A minibinder for carbon monoxide dehydrogenase

The target was carbon monoxide dehydrogenase from Pararhodobacter, possibly just one domain of it. The site in question comprised strands, their adjoining loops and a helix near the C terminus.

Target sequence: MEITDSRLVAASQRDVWAAVHDPEILRQAIPGCQSLIATGARMEAEVTLKIGPVKATFKGDVTFDEEHPHDSMVLQGAGKGGIAGFAKGRARVTLTPEGAGTRIDYCVDVTVGGKIAQLGARLIQGTATKLSAEFFDRLEAQLVTETPAG

Starting sequence of the 73-residue helical minibinder: SSNMSPEEQMLNKIFMLIMKFNKAFAAGASKEELRKLLKEMEKFAKENRSKMTDEQKKYLAARYRSKKALVDQ

Co-folded model of the target and the binder:
């Protein structure tokens, strides 16, 4: 299943790139993220999501691949949610300057199995689309909000 | 080149509104001041509706809803 979309972010390309590689920002931006521990280009995550009537906690890994600094990257991940099943994803992300901000183009390919797959492709795709949008909303909030120096 | 298209000029105006709100929020502005900035976004969206692309309208609306939720909590 594939999701292709784009969105605008009120931050420079360099700042967006740095945020996507910052584990603390990612932990706050990923919907349902319970923990995120980074070791180099690999991240171990625990994420709790509601997909229709099913609430599942996925444990797994995310890695960065095919990186062109500030311009593009591939994110790959797989997680297991016990009885609910598994999810596997690959996202190609491209950053382009647009005005004073950045345009983010992304193509996400998601494979799910187990009980989650029985919910049907339309619900799964709708959920993934919503979660992708929420991720970038939260990411942007992290970039344009600055705390005064204390 | 240094010449911005009308679409890019509009986008930068939208970014400036969002950044203005974010700076005020980070500086501890009152809820009253933040609501004034939200009304500025709403007025801008109304007055410039025909000049914005569908993507720009959707983006500004989404940002407005997100910031309003921060103020209203």
């Amino acid at each position: 299943m594939e999701i292709t979309d784009s969105r605008l972010v009120a931050a420079s390309q360099r700042d967006v790139w740095a945020a996507v590689h910052d584990p603390e920002i990612l932990r706050q931006a990923i919907p349902g993220c319970q923990s995120l521990i980074a070791t180099g280009a690999r991240m171990e995550a625990e994420v709790t999501l509601k997909i229709g009537p099913v609430k599942a906690t996925f444990k797994g890994d995310v890695t960065f691949d095919e990186e062109h600094p500030h311009d593009s990257m591939v994110l790959q991940g797989a997680g297991k949610g016990g009885i609910a099943g598994f999810a596997k994803g690959r996202a190609r992300v491209t950053l382009t300057p647009e005005g004073a901000g950045t345009r983010i183009d992304y193509c996400v390919d998601v494979t799910v199995g187990g009980k989650i797959a029985q919910l049907g492709a339309r619900l799964i795709q709708g959920t993934a689309t919503k979660l992708s949008a929420e991720f970038f909303d939260r990411l942007e909030a992290q970039l344009v909000t600055e705390t005064p120096a204390g | 080149s240094s010449n911005m298209s009308p679409e890019e000029q509009m986008l930068n105006k939208i970014f400036m509104l969002i950044m203005k709100f974010n700076k005020a929020f980070a500086a501890g502005a009152s809820k009253e001041e933040l609501r004034k900035l939200l009304k500025e976004m709403e007025k801008f969206a109304k007055e410039n509706r025909s000049k914005m692309t569908d993507e720009q309208k959707k983006y500004l609306a989404a940002r407005y809803r997100s910031k309003k939720a921060l103020v209203d909590q």

All structures and effects on binding described here were computed, and none was checked by experiment. Every substitution was made in the binder, and each variant was compared with the template, meaning the best design up to that point.

Y59F, in helix 3, was predicted to weaken binding and was not kept. Neither the starting design nor the variant could be placed reliably on the target, so there were no contacts to explain the difference.

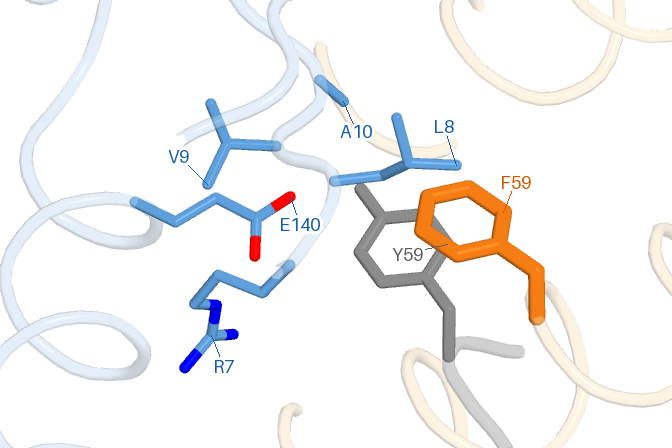
Y59F beside target R7, L8, V9, A10 and E140, with the old side chain gray, the new one orange and target residues blue. Throughout, dashed lines are the polar contacts of just the one model drawn; the text follows the consensus of the predictions, so the two can differ.

With I18V, in helix 1, the modelled interaction got much stronger. The binder now took up a well-defined position, with V18 against target A10. That contact alone hardly explained why removing a methylene group mattered so much. This variant became the template.

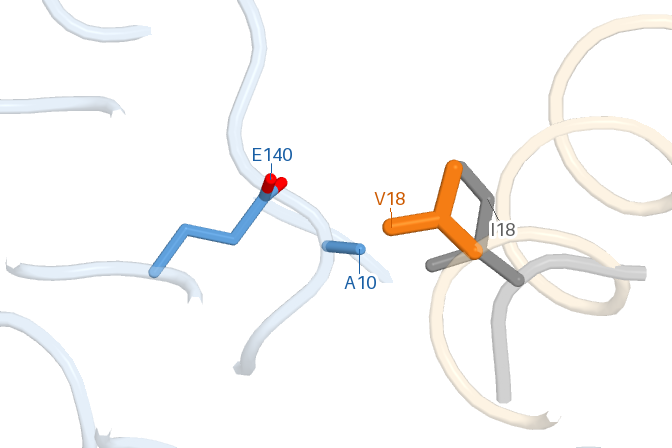
I18V with target A10 and E140.

K23L, further along helix 1, sharply decreased predicted affinity. K23 had rested on target V144, whereas the leucine variant had no convincing binding mode. Leucine would normally suit a valine neighbor, so the cause was unclear, and lysine stayed.

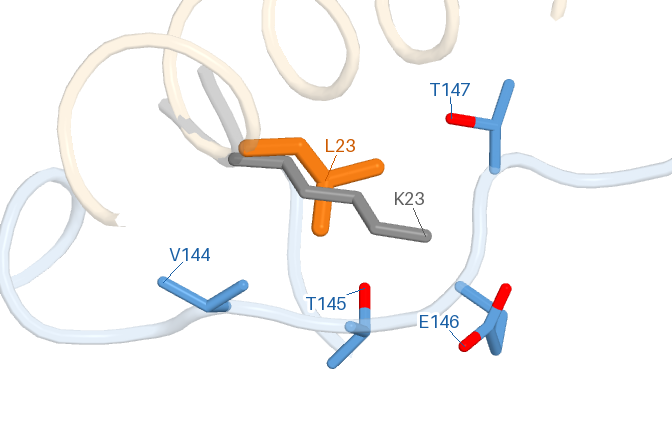
The K23L variant overlaid on the template's pose, near target V144, T145, E146 and T147.

Y59G was predicted to be very harmful. In the template, Y59 lay against target L8 and hydrogen-bonded to target E140 and the backbone of A10. Glycine has neither ring nor hydroxyl and tends to destabilize helices, which could explain why the variant no longer docked reliably.

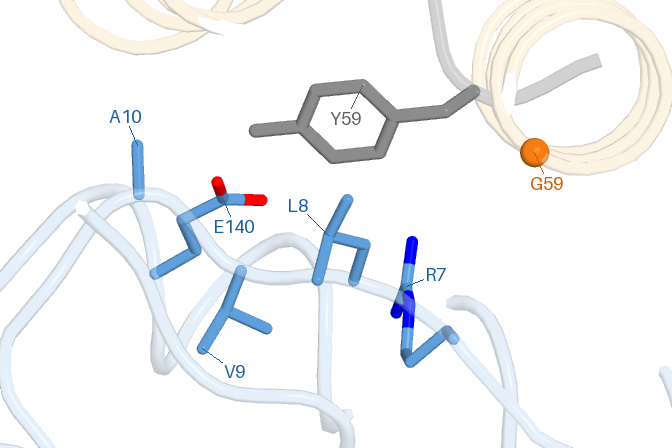
Y59G with target R7 through A10 and E140.

The modelled interface deteriorated badly with N12E + F15L, both in helix 1. N12 had touched target G99 and hydrogen-bonded to the A100 backbone, while F15 had nestled among target L8, V9, A10, A100 and G101. No dependable placement survived, and this variant alone could not apportion the blame.

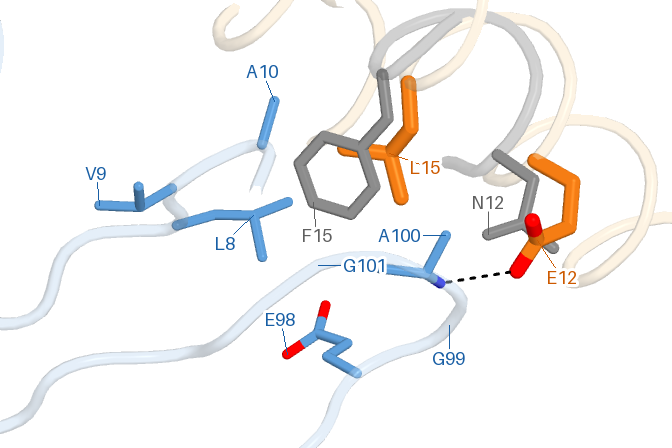
N12E + F15L with target L8 through A10 and E98 through G101.

F15L + K23Q was predicted to weaken binding greatly. It altered both the ring lying between the target's loops and the lysine on target V144, and the binder's position again became uncertain. The template was unchanged.

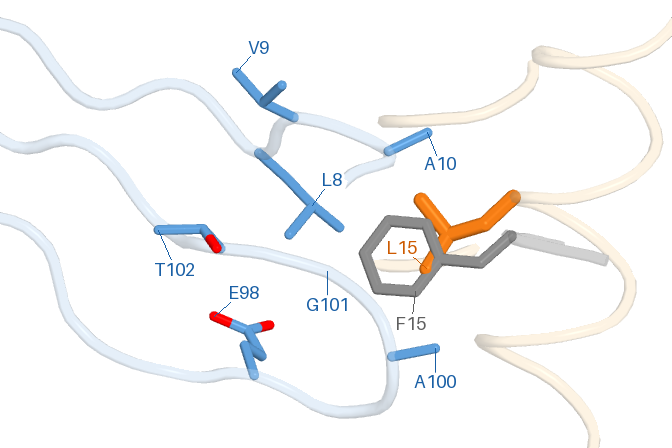
F15L from the F15L + K23Q variant, near target L8, A10, A100 and G101.

F15L alone decreased predicted affinity, though less severely. Leucine still reached target L8, A10 and A100 but missed V9 and G101, apparently filling the space less well than the ring. Elsewhere, binder E8 and N12 left target G99, and new contacts with the target helix did not compensate. The milder loss suggested that N12E and K23Q had each added damage to F15L.

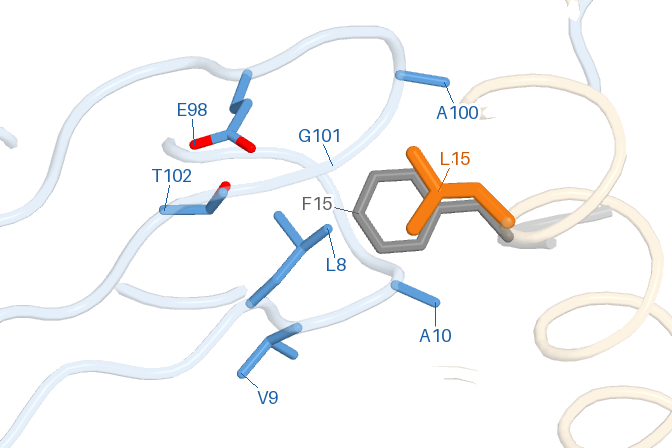
F15L alone, near target L8, V9, A10, A100 and G101.

R63F, in helix 3, improved the modelled interface and was carried forward. Arginine had formed salt bridges with target D137 and E140 but also sat near the positive target R7. Phenylalanine only grazed E140, while binder N22 gained contact with target A141. Relief of repulsion, or room for the helices to settle, may have outweighed the lost bridges.

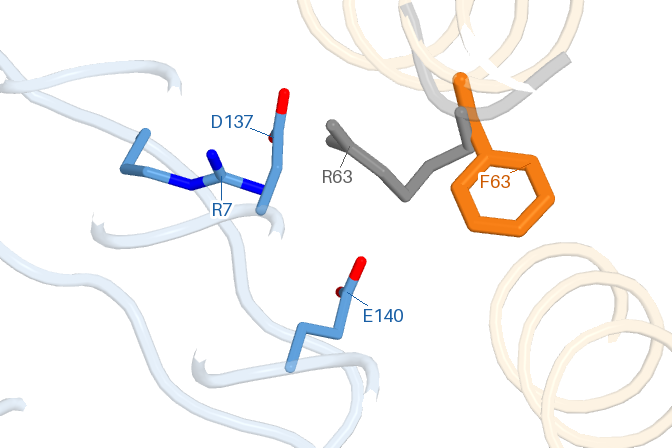
R63F with target R7, D137 and E140.

N22D, in helix 1, made the modelled interaction far weaker. Aspartate kept asparagine's packing against target A141 and V144 but put a negative charge beside target E140, the likely problem. Binder E55 also lost its salt bridge to target R103, although binder K58 gained one to target D5.

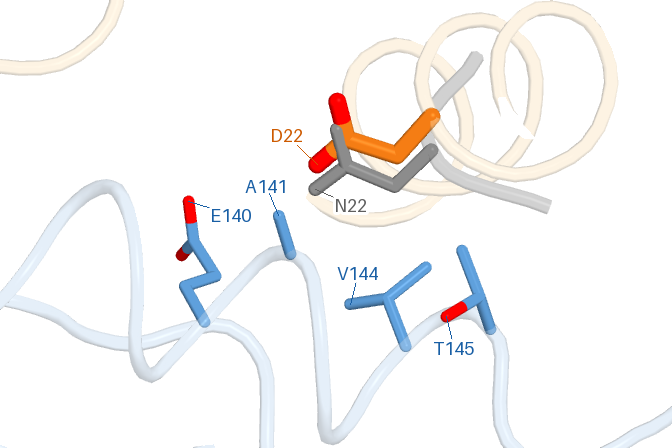
N22D with target E140, A141, V144 and T145.

Predicted affinity increased with M19K + E55L, in helices 1 and 3, and both entered the template. Position 19 traded contact with target V144 for A10. E55 had touched target L8 and paired with R103, but lay near the negative target E98. Leucine removed that like-charge pairing and spread across target S6, L8 and R103. Binder L11 also reached target L8, and binder K58 bridged to target D5. Neither substitution could be credited separately.

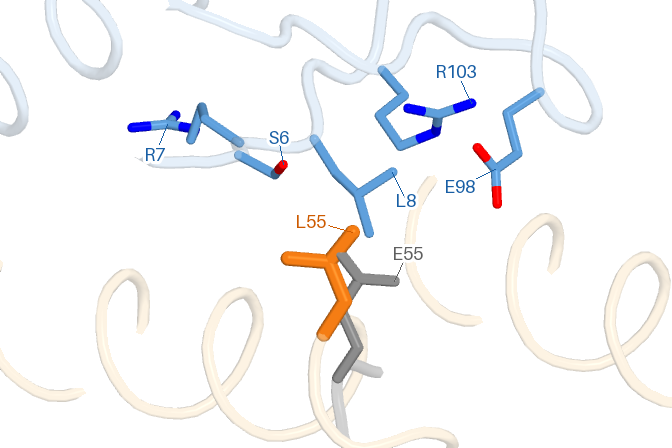
E55L from the M19K + E55L variant, with target S6, R7, L8, E98 and R103.

N22R was predicted to strengthen binding and was adopted. Arginine preserved the packing on target A141 and V144, formed salt bridges with target D137 and E140, and hydrogen-bonded to the D137 backbone. Binder K67 also paired with D137, while binder V18 came off target A10. Matching the acidic face of the helix seemed worth the proximity to target R7, consistent with the aspartate result.

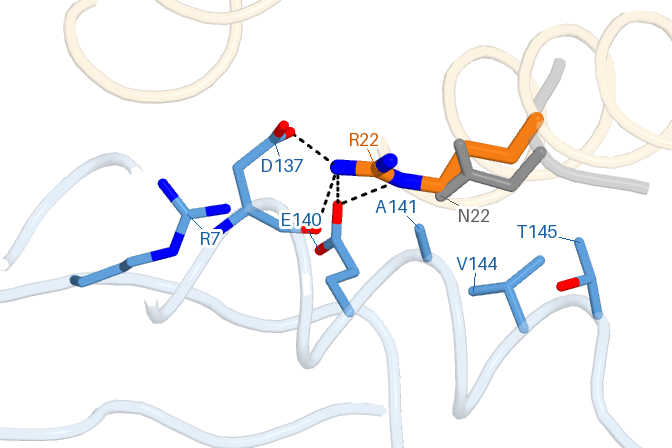
N22R with target R7, D137, E140, A141 and V144.

With R22M + Y59Q, the modelled interface deteriorated drastically, leaving no trustworthy docked arrangement. Methionine could not make arginine's salt bridges, and glutamine lacked the ring that had lain on target L8 and E140. Both original residues engaged E140, so losing them together plausibly released the target helix, though their shares were unresolved.

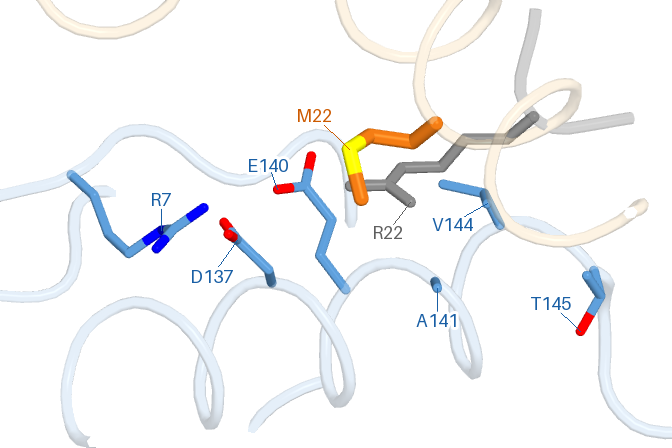
R22M from the R22M + Y59Q variant, near target R7, D137, E140, A141 and V144.

K67R, in helix 3, was predicted to be harmless but brought no gain. Either side chain formed a salt bridge with target D137, suggesting that the two positive groups were interchangeable here. The template kept lysine.

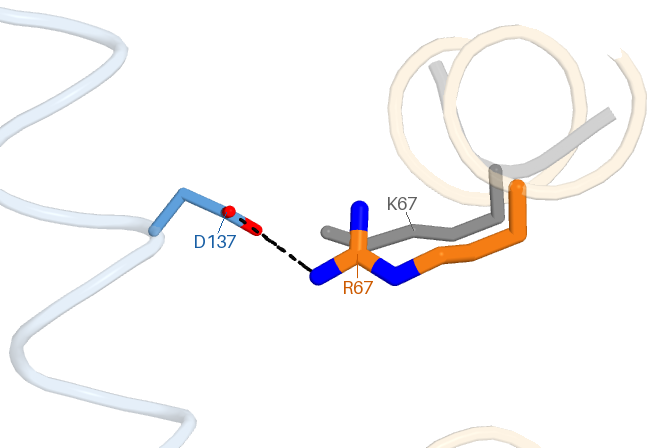
K67R with target D137.

L55Y caused a large decrease in predicted affinity. Tyrosine touched the same target residues as leucine, S6, L8 and R103, while binder N12 lost contact with target G99. The bulkier ring may have seated the binder less well on the strands, but the contacts did not account for so large a loss.

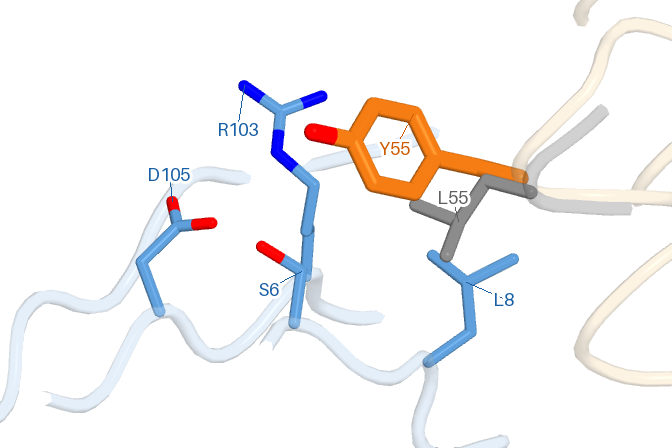
L55Y with target S6, L8, R103 and D105.

K46N, in helix 2, left the modelled interaction essentially unchanged. Neither residue made lasting contact with the target, and the substitution was not retained.

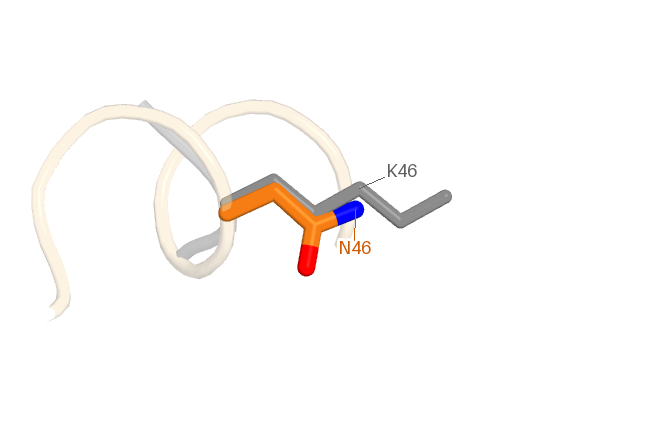
K46N, with no target residue near enough to be drawn.

Predicted affinity held steady with K19V. Lysine had by now been touching both target A10 and V144. Valine kept only V144, while binder Y59 picked up target R7. A positive charge thus appeared dispensable at position 19, although lysine remained in the template.

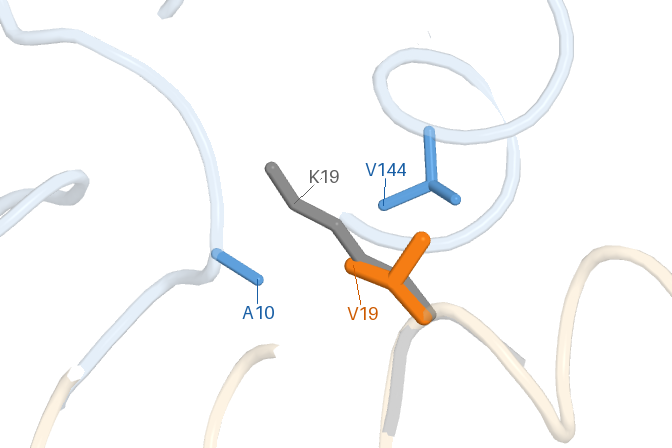
K19V with target A10 and V144.

R22E was predicted to weaken binding. Glutamate still lay against target A141 and V144, but replaced the salt bridges with a like charge near target E140. Binder K67 also lost target D137, and binder K23 lost target V144. As with aspartate, charge mismatch was the probable cause.

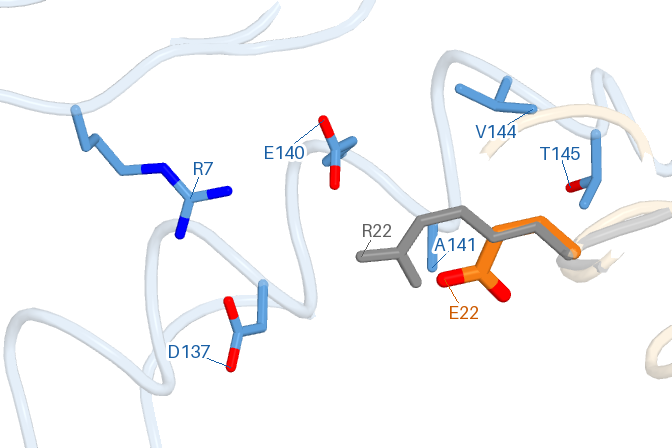
R22E with target R7, D137, E140, A141 and V144.

F15L, made on the current template, left the modelled interaction much weaker. Leucine held target A10 and A100 but lost L8, V9 and G101. The binder shifted, making new contacts with target E98 and P148 as its own N12 and K19 lost packing. The phenylalanine ring seemed to fix the binder's position even after the gains elsewhere.

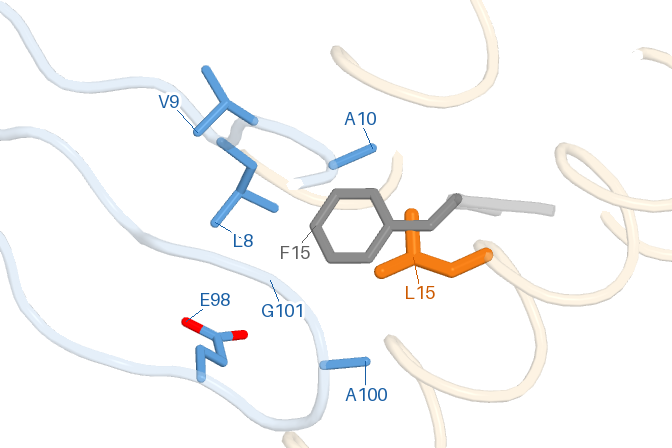
F15L on the later template, near target L8, V9, A10, E98, A100 and G101.

The best design overall was I18V + M19K + N22R + E55L + R63F. It had a confidently modelled interface and far higher predicted affinity than the start.

Final sequence: SSNMSPEEQMLNKIFMLVKKFRKAFAAGASKEELRKLLKEMEKFAKENRSKMTDLQKKYLAAFYRSKKALVDQ

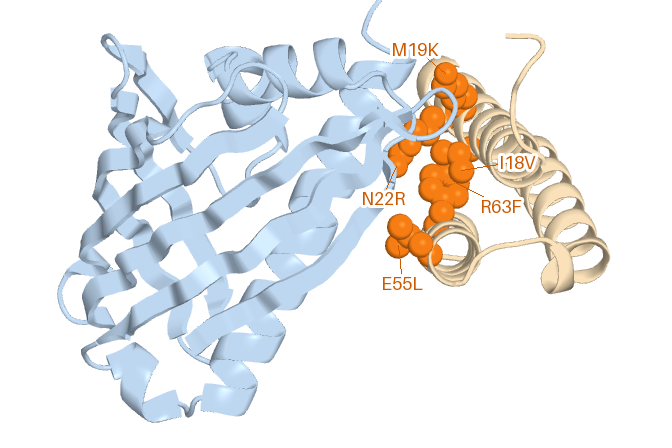
The final complex, with the target pale blue, the binder pale orange and side chains that differ from the start as orange spheres.

Taken together, the predictions favored a binder whose helices 1 and 3 spanned the target's strands, loops and helix. At the loops, they favored phenylalanine at binder position 15, between target A10 and A100, with binder N12 hydrogen-bonding alongside. Over target L8, they favored leucine rather than tyrosine at 55, and a tyrosine at 59 that also reached target E140. The acidic target helix was best matched by arginine at 22 and either lysine or arginine at 67, with binder K23 resting on target V144. Valine was strongly preferred to isoleucine at 18, despite making no steady contact in the final model, while positions 19 and 46 tolerated change. The choices to avoid, by these predictions, were leucine at 15 or 23, an acid at 22, loss of the tyrosine at 59, and arginine at 63, where phenylalanine did better without any salt bridge.